Q: The target is a PadR N-terminal domain-containing transcription regulator from Bacillota.

Target sequence: MCDEERHHEKRGCPGFKLERFMMPCLLLLLKERPSHGYELMERLLDFGFNECIDPGAVYRNLRRMEEEGLIISEWDTEGKGPAKRLYKLTDEGEEVLFTWAEHVKRQIKRMEYFLKRFDENFGEGR

Starting minibinder: GISREEVEELREQARRTLELLESGRGMTVAEAAEELRSIAERLAESRDPKLRQIAEDIMVYLAEQGESEIPQKLWLRYLIRVL

Predicted complex (target, then binder):
């Protein structure tokens, strides 16, 4: 994936871009627990956001989400070193997360239909 | 602004920093953060808006975070690929 230089989307799947999926993933991670930005970067790797991820996009998404009222942040001063922002999900953010989950379910059904039709005609029968 | 040669020097700086950080013997997390700051400060002088955006994103990261090796490696790998 990274070896194909994904910074220029030449051969991506139409209609689904990992950049658009980052925000709902961040909402999901924050629903699980409040987190710092560096933790969110690390946890995004679980979704397949690997070495091709634009690290700046994580912080730009968090800033936008806070501006829209989907998350809030506060300075966490209890650790050693500089204070760090701790992000938390709001009630509005949770509503958006569940809306995204329904959207993803619909996309999965569409993709499953594509594969069913493909398999019926050209299948894994090799 | 910065020259193409200076951009390549910054790319090499990122490569060396990543190598030292991955080896586990040549660089601390704090030292890697200073290397990232140095790169961002120079990129901020670029006429290229993409490089200036990268500089700003690095500076935001450094101001808000800083103690995890994994995000530093992600930044360094990204810099090696885009510079």
């Amino acid at each position: 994936m990274c070896d194909e230089e994904r910074h220029h989307e030449k051969r991506g799947c139409p209609g689904f871009k990992l950049e658009r999926f980052m925000m709902p993933c961040l909402l999901l991670l924050l629903k699980e627990r409040p987190s710092h930005g560096y933790e969110l970067m690390e946890r995004l790797l679980d979704f397949g956001f690997n070495e091709c991820i634009d690290p700046g996009a994580v912080y730009r998404n968090l800033r936008r989400m806070e501006e829209e009222g989907l998350i809030i942040s506060e300075w966490d001063t209890e650790g050693k070193g500089p204070a760090k922002r701790l992000y938390k999900l709001t009630d509005e953010g949770e509503e958006v997360l569940f809306t995204w989950a329904e959207h993803v379910k619909r996309q999965i059904k569409r993709m499953e239909y594509f594969l069913k039709r493909f398999d019926e005609n050209f299948g894994e029968g090799r | 602004g910065i020259s193409r040669e200076e951009v390549e020097e910054l790319r090499e700086q990122a490569r060396r920093t990543l190598e030292l950080l991955e080896s586990g013997r040549g660089m601390t997390v704090a030292e890697a953060a200073e290397e990232l700051r140095s790169i961002a400060e120079r990129l901020a002088e670029s006429r290229d808006p993409k490089l200036r955006q990268i500089a700003e994103d690095i500076m935001v990261y450094l101001a808000e975070q800083g103690e995890s090796e994994i995000p530093q490696k992600l930044w360094l790998r990204y810099l090696i690929r885009v510079l």

All structures and binding effects here are predicted by computation rather than measured in a laboratory.

What does E64D do? The binder's E64, on helix 3, only grazes target Y59, K84, R85 and Y87.

A: The modelled interaction gets stronger, making this the baseline, the design that further mutations build on. D64 hydrogen-bonds to target Y59 and the backbone of G37. The shorter side chain probably holds its carboxylate at a better distance from both.

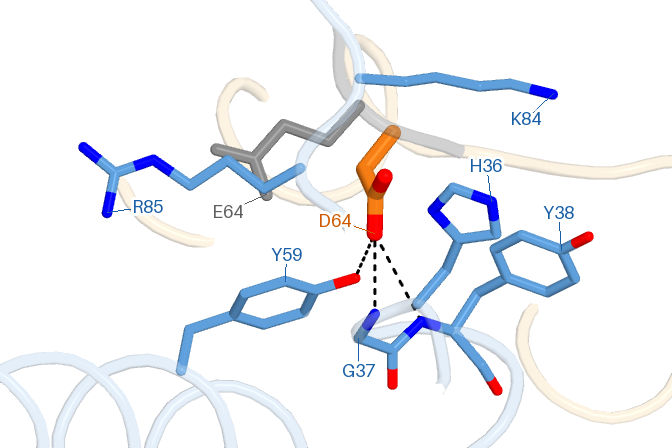
E64D beside target G37, Y38 and Y59, with the old side chain gray, the new one orange and target residues blue. These views use one predicted model apiece and draw its polar contacts as dashes; the description keeps to bonds found in a majority of the models.

Q: What about A63G+I70L+Y78Q? Binder A63 brushes target A83 and K84, I70 rests against target E42, and Y78 lies on target D54 and P55.

A: This is expected to be a much weaker binder, so the baseline stays. No reliable bound arrangement emerges. Glycine may loosen helix 3 and glutamine gives up a packing ring, but their effects cannot be separated.

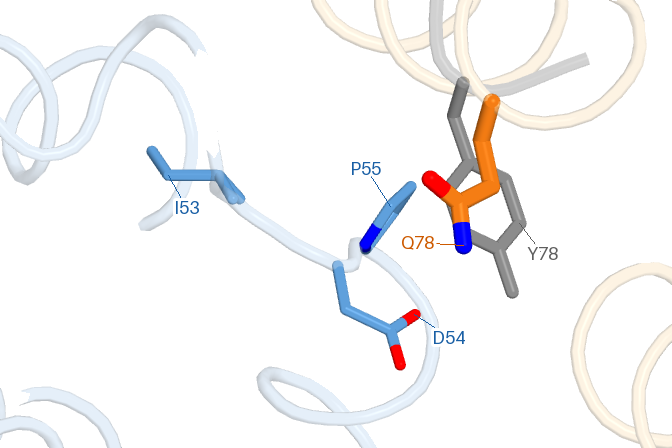
Y78Q with target I53, D54 and P55.

Q: And D64S+L74P? Binder D64 makes those hydrogen bonds, while L74 sits against target M41 and E51.

A: The modelled interaction gets far weaker, and both mutations are dropped. The binder cannot be placed with confidence. Proline likely disrupts helix 4, and serine may not replace aspartate's hydrogen bonds.

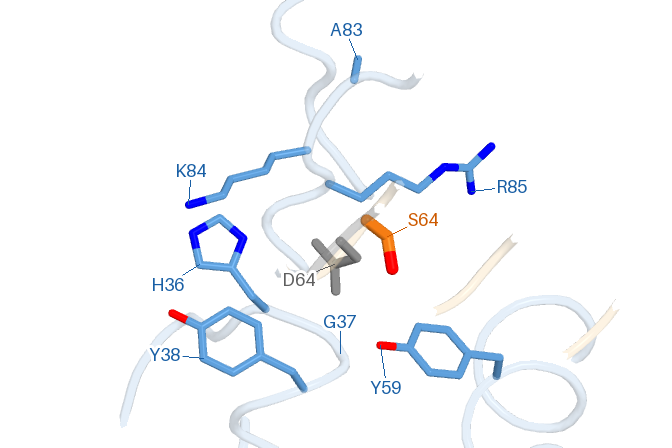
D64S overlaid on the earlier pose, near target G37, Y38 and Y59.

Q: How does P71V+Y78H fare? Binder P71 hardly reaches target Y38 and M41, and Y78 covers target D54 and P55.

A: It is expected to be a stronger binder and becomes the baseline. V71 nestles against target Y38 and M41, while H78 keeps the ring's packing and hydrogen-bonds to target D54. Binder R77 loses contact with target E51. Better hydrophobic packing, the new bond or both could explain the gain.

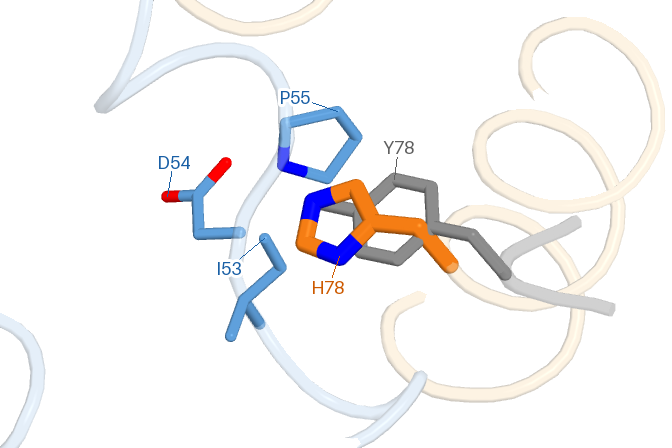
Y78H with target I53, D54 and P55.

Q: What happens with V60D+Q65G+W75F? Binder V60 leans on target Y59, Q65 skims target K84, and W75 lies over target P55 and G56.

A: The modelled interaction gets stronger, and all three carry forward. D60 still meets target Y59 and adds a salt bridge to target R63. F75 reaches target Y59 as well as P55 and G56, and binder Q53 now meets target R60. Charge pairing and a better-fitting ring are plausible reasons, though neither is isolated.

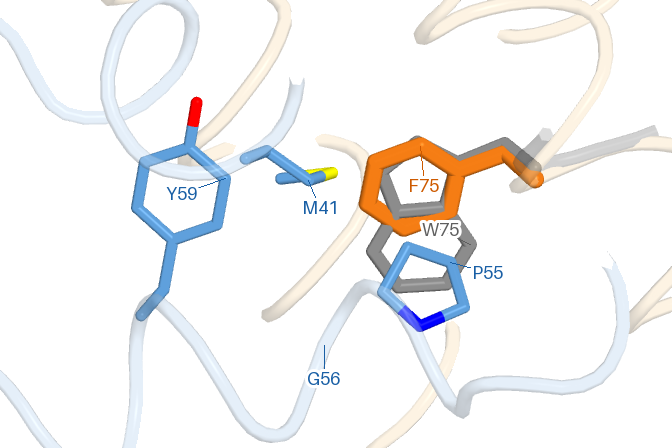
W75F among target M41, P55, G56 and Y59.

Q: What of T17V+G66A? Neither binder residue, on helix 1 and in a loop respectively, has a lasting target contact.

A: Predicted binding is about the same, so the baseline stands. The new side chains also stay off the target, although binder D64 gains packing against target G37.

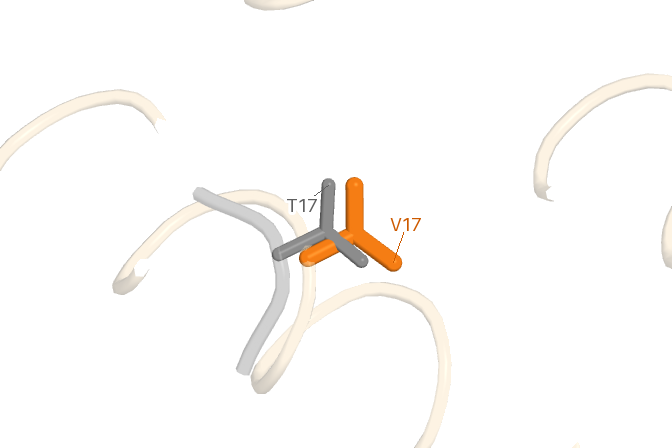
T17V, with no target residue near enough to draw.

Q: And D57E+D60W+H78F? Binder D57 touches target G56 and pairs with R60, close to the like-charged target D54. Binder D60 engages target Y59 and R63, and H78 engages target D54 and P55.

A: This design is expected to be a weaker binder and is set aside. E57 keeps its salt bridge, but W60 merely rests against target Y59 and R63, and F78 packs without the hydrogen bond. Binder Q53 also leaves target R60. Trading polar partners for hydrophobic bulk probably costs more than it returns.

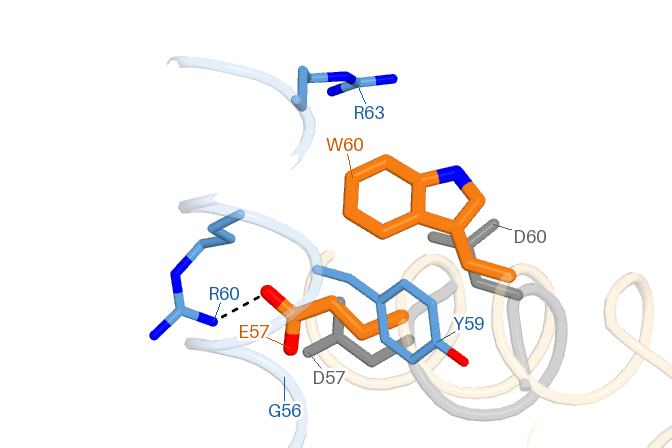
D57E+D60W with target G56, Y59, R60 and R63.

Q: What does A63E do? Binder A63 makes only glancing contact with target A83 and K84.

A: The modelled interaction is essentially unchanged, and the baseline keeps alanine. E63 just brushes the target's W75 and A83, forming no salt bridge.

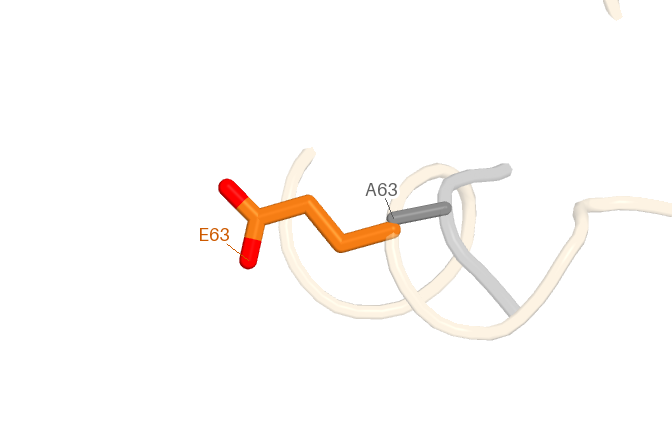
A63E, with no target residue close enough to show.

Q: How about G1H, at the binder's N-terminus, which has no steady hold on the target?

A: Expected binding stays level, so it is not kept. H1 finds no partner either, which likely explains the result.

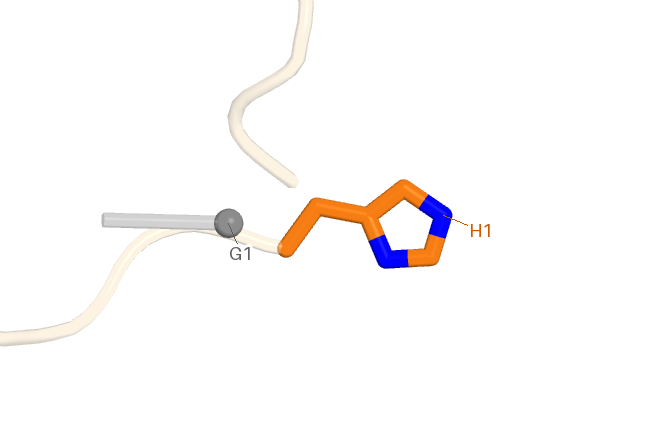
G1H, with no target residue within drawing range.

Q: And L20A+I54L? These binder residues, on helices 1 and 3, make no consistent target contact.

A: The modelled interaction hardly moves, and the baseline remains. Both replacements stay outside the interface, and the fold apparently tolerates them.

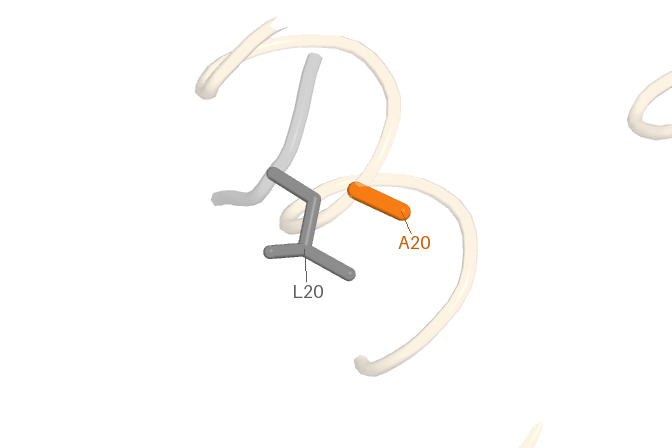
L20A, with no target residue near enough to appear.

Q: What comes of D57V+L74Y+H78D? Binder D57 pairs with target R60, L74 sits among target M41, E51, I53 and P55, and H78 hydrogen-bonds to target D54.

A: A far weaker binder is expected, and the mutations are discarded. With no dependable pose, the reasons are guesses: valine cannot form the salt bridge, tyrosine may crowd leucine's site, and D78 may repel target D54.

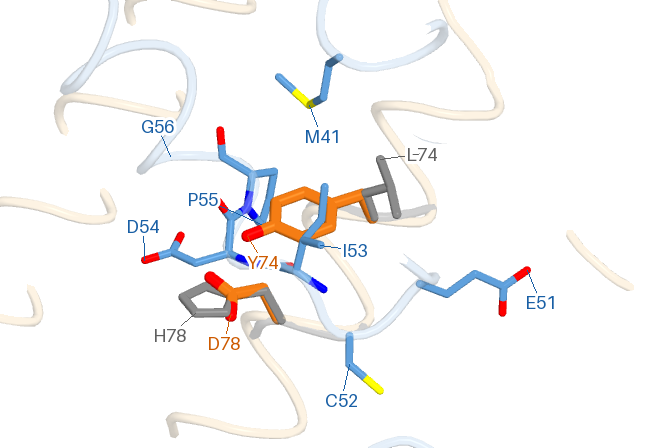
L74Y+H78D overlaid on the earlier pose, near target M41, E51, I53, D54 and P55.

Q: What about D60M+R81N? Binder D60 contacts target Y59 and R63, while R81 lies against target C52 and hydrogen-bonds to its backbone.

A: Predicted binding is much the same, so neither is adopted. M60 keeps the contact with target Y59 without the salt bridge, and N81 only grazes target C2. The contacts do not explain why these losses cost so little.

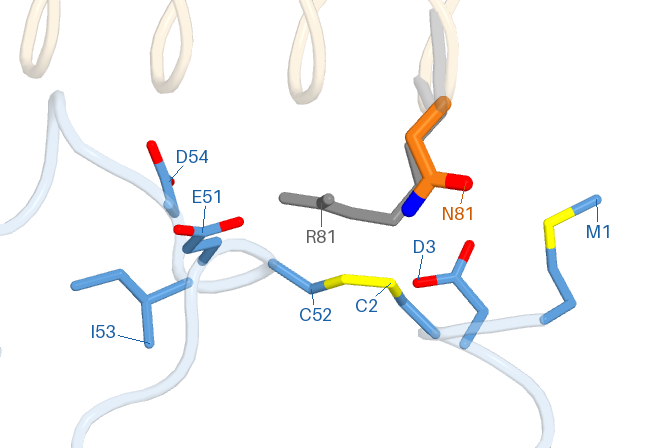
R81N near target C2, E51, C52 and I53.

Q: And L51I, on binder helix 3, where leucine has no persistent target contact?

A: The modelled interaction holds steady, as does the baseline. Isoleucine is chemically similar and likewise stays clear of the target.

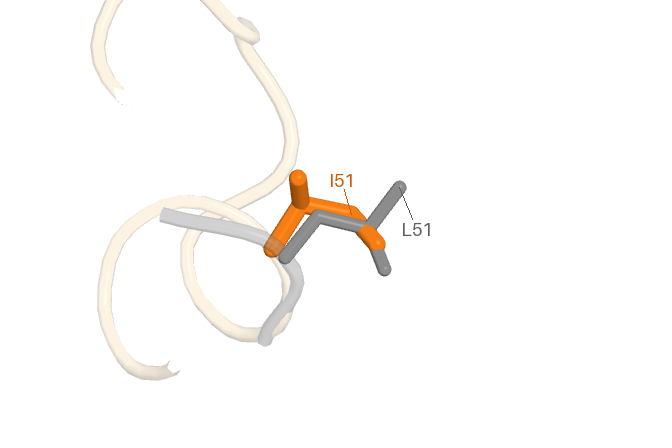
L51I, with no target residue close enough to draw.

Q: How does A63E+Q72A do? Binder A63 skims target A83 and K84, and Q72, on helix 4, has no regular target partner.

A: The modelled interaction gets stronger, giving a new baseline. E63 still only skims those residues, and A72 stays off the target. Binder D64 gains packing on target G37, while binder E56 loses a salt bridge to target R63. Since A63E alone is neutral, Q72A or the combination seems responsible, perhaps because alanine favors a helix.

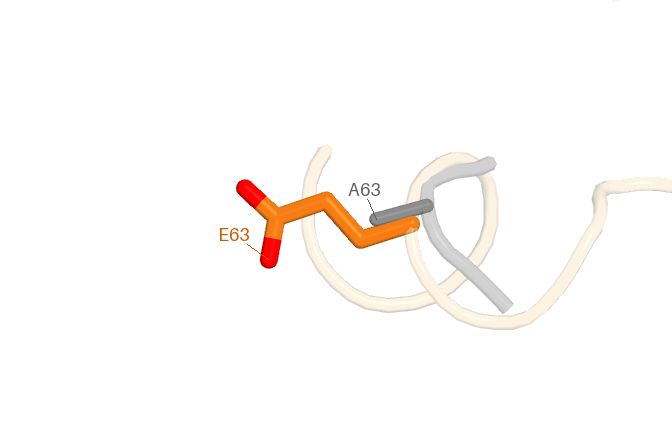
A63E, with no target residue within drawing range.

Q: What of Q53S+Y61F? Binder Q53 rests on target R60, and Y61 on target Y59.

A: It is expected to be a much weaker binder and is not kept. S53 scarcely reaches target R60, F61 still meets target Y59, and binder E67 gains a salt bridge to target K84. Glutamine's reach or tyrosine's hydroxyl may matter, but the contacts do not account for so large a drop.

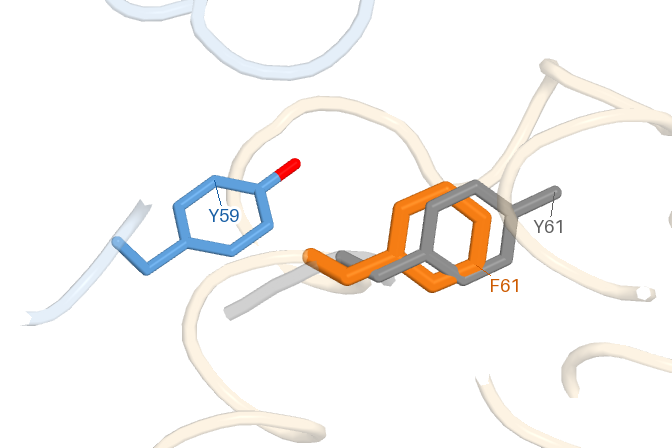
Y61F beside target Y59.

Q: And D57W+L74I? Binder D57 touches target G56 and pairs with R60, while L74 lies against target M41, E51 and P55.

A: The modelled interaction gets far weaker, leaving the baseline in place. W57 spreads over target P55, G56 and Y59, and I74 swaps target M41 for I53. Some packing appears elsewhere, but the salt bridges to target R60 and R63 vanish, along with packing by binder Q53 and D60. The bulky tryptophan may displace helix 3, though L74I could contribute.

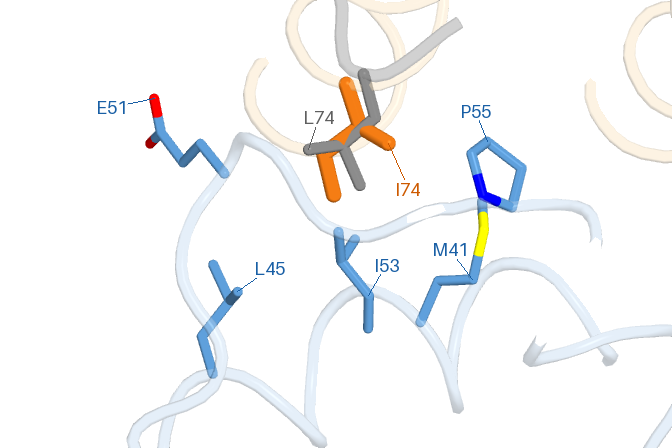
L74I among target M41, L45, E51, I53 and P55.

Q: Which design comes out best overall?

A: The one carrying V60D+A63E+E64D+Q65G+P71V+Q72A+W75F+Y78H. It is expected to be a far stronger binder than the start, and its interface is predicted with confidence.

Final sequence: GISREEVEELREQARRTLELLESGRGMTVAEAAEELRSIAERLAESRDPKLRQIAEDIMDYLEDGGESEIVAKLFLRHLIRVL

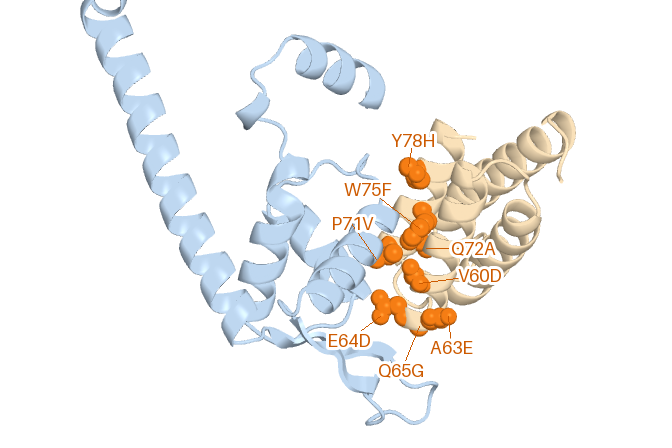
The final complex, with the target pale blue, the binder pale orange and side chains that differ from the start as orange spheres.

Q: What does this target want from a binder?

A: On binder helix 3, the predictions favor short acidic side chains: D64 for hydrogen bonds to target Y59 and the G37 and Y38 backbone, and D57 to pair with target R60. Binder D60 pairs with target R63 but seems more replaceable. Binder Q53 and Y61, against target R60 and Y59, are best retained together.

In the loop and helix 4, binder S68 and I70 meet target E42. The predictions favor hydrophobic V71, L74 and F75 over target Y38, M41, P55 and Y59, and histidine at 78 against target D54 and P55, although its hydrogen bond is absent from the final model.

The warnings all come from combined mutations, so each is tentative: avoid introducing proline or glycine into the contacting helices, stripping the charge from binder position 57, enlarging L74, or replacing the ring at 78 with glutamine or an acid.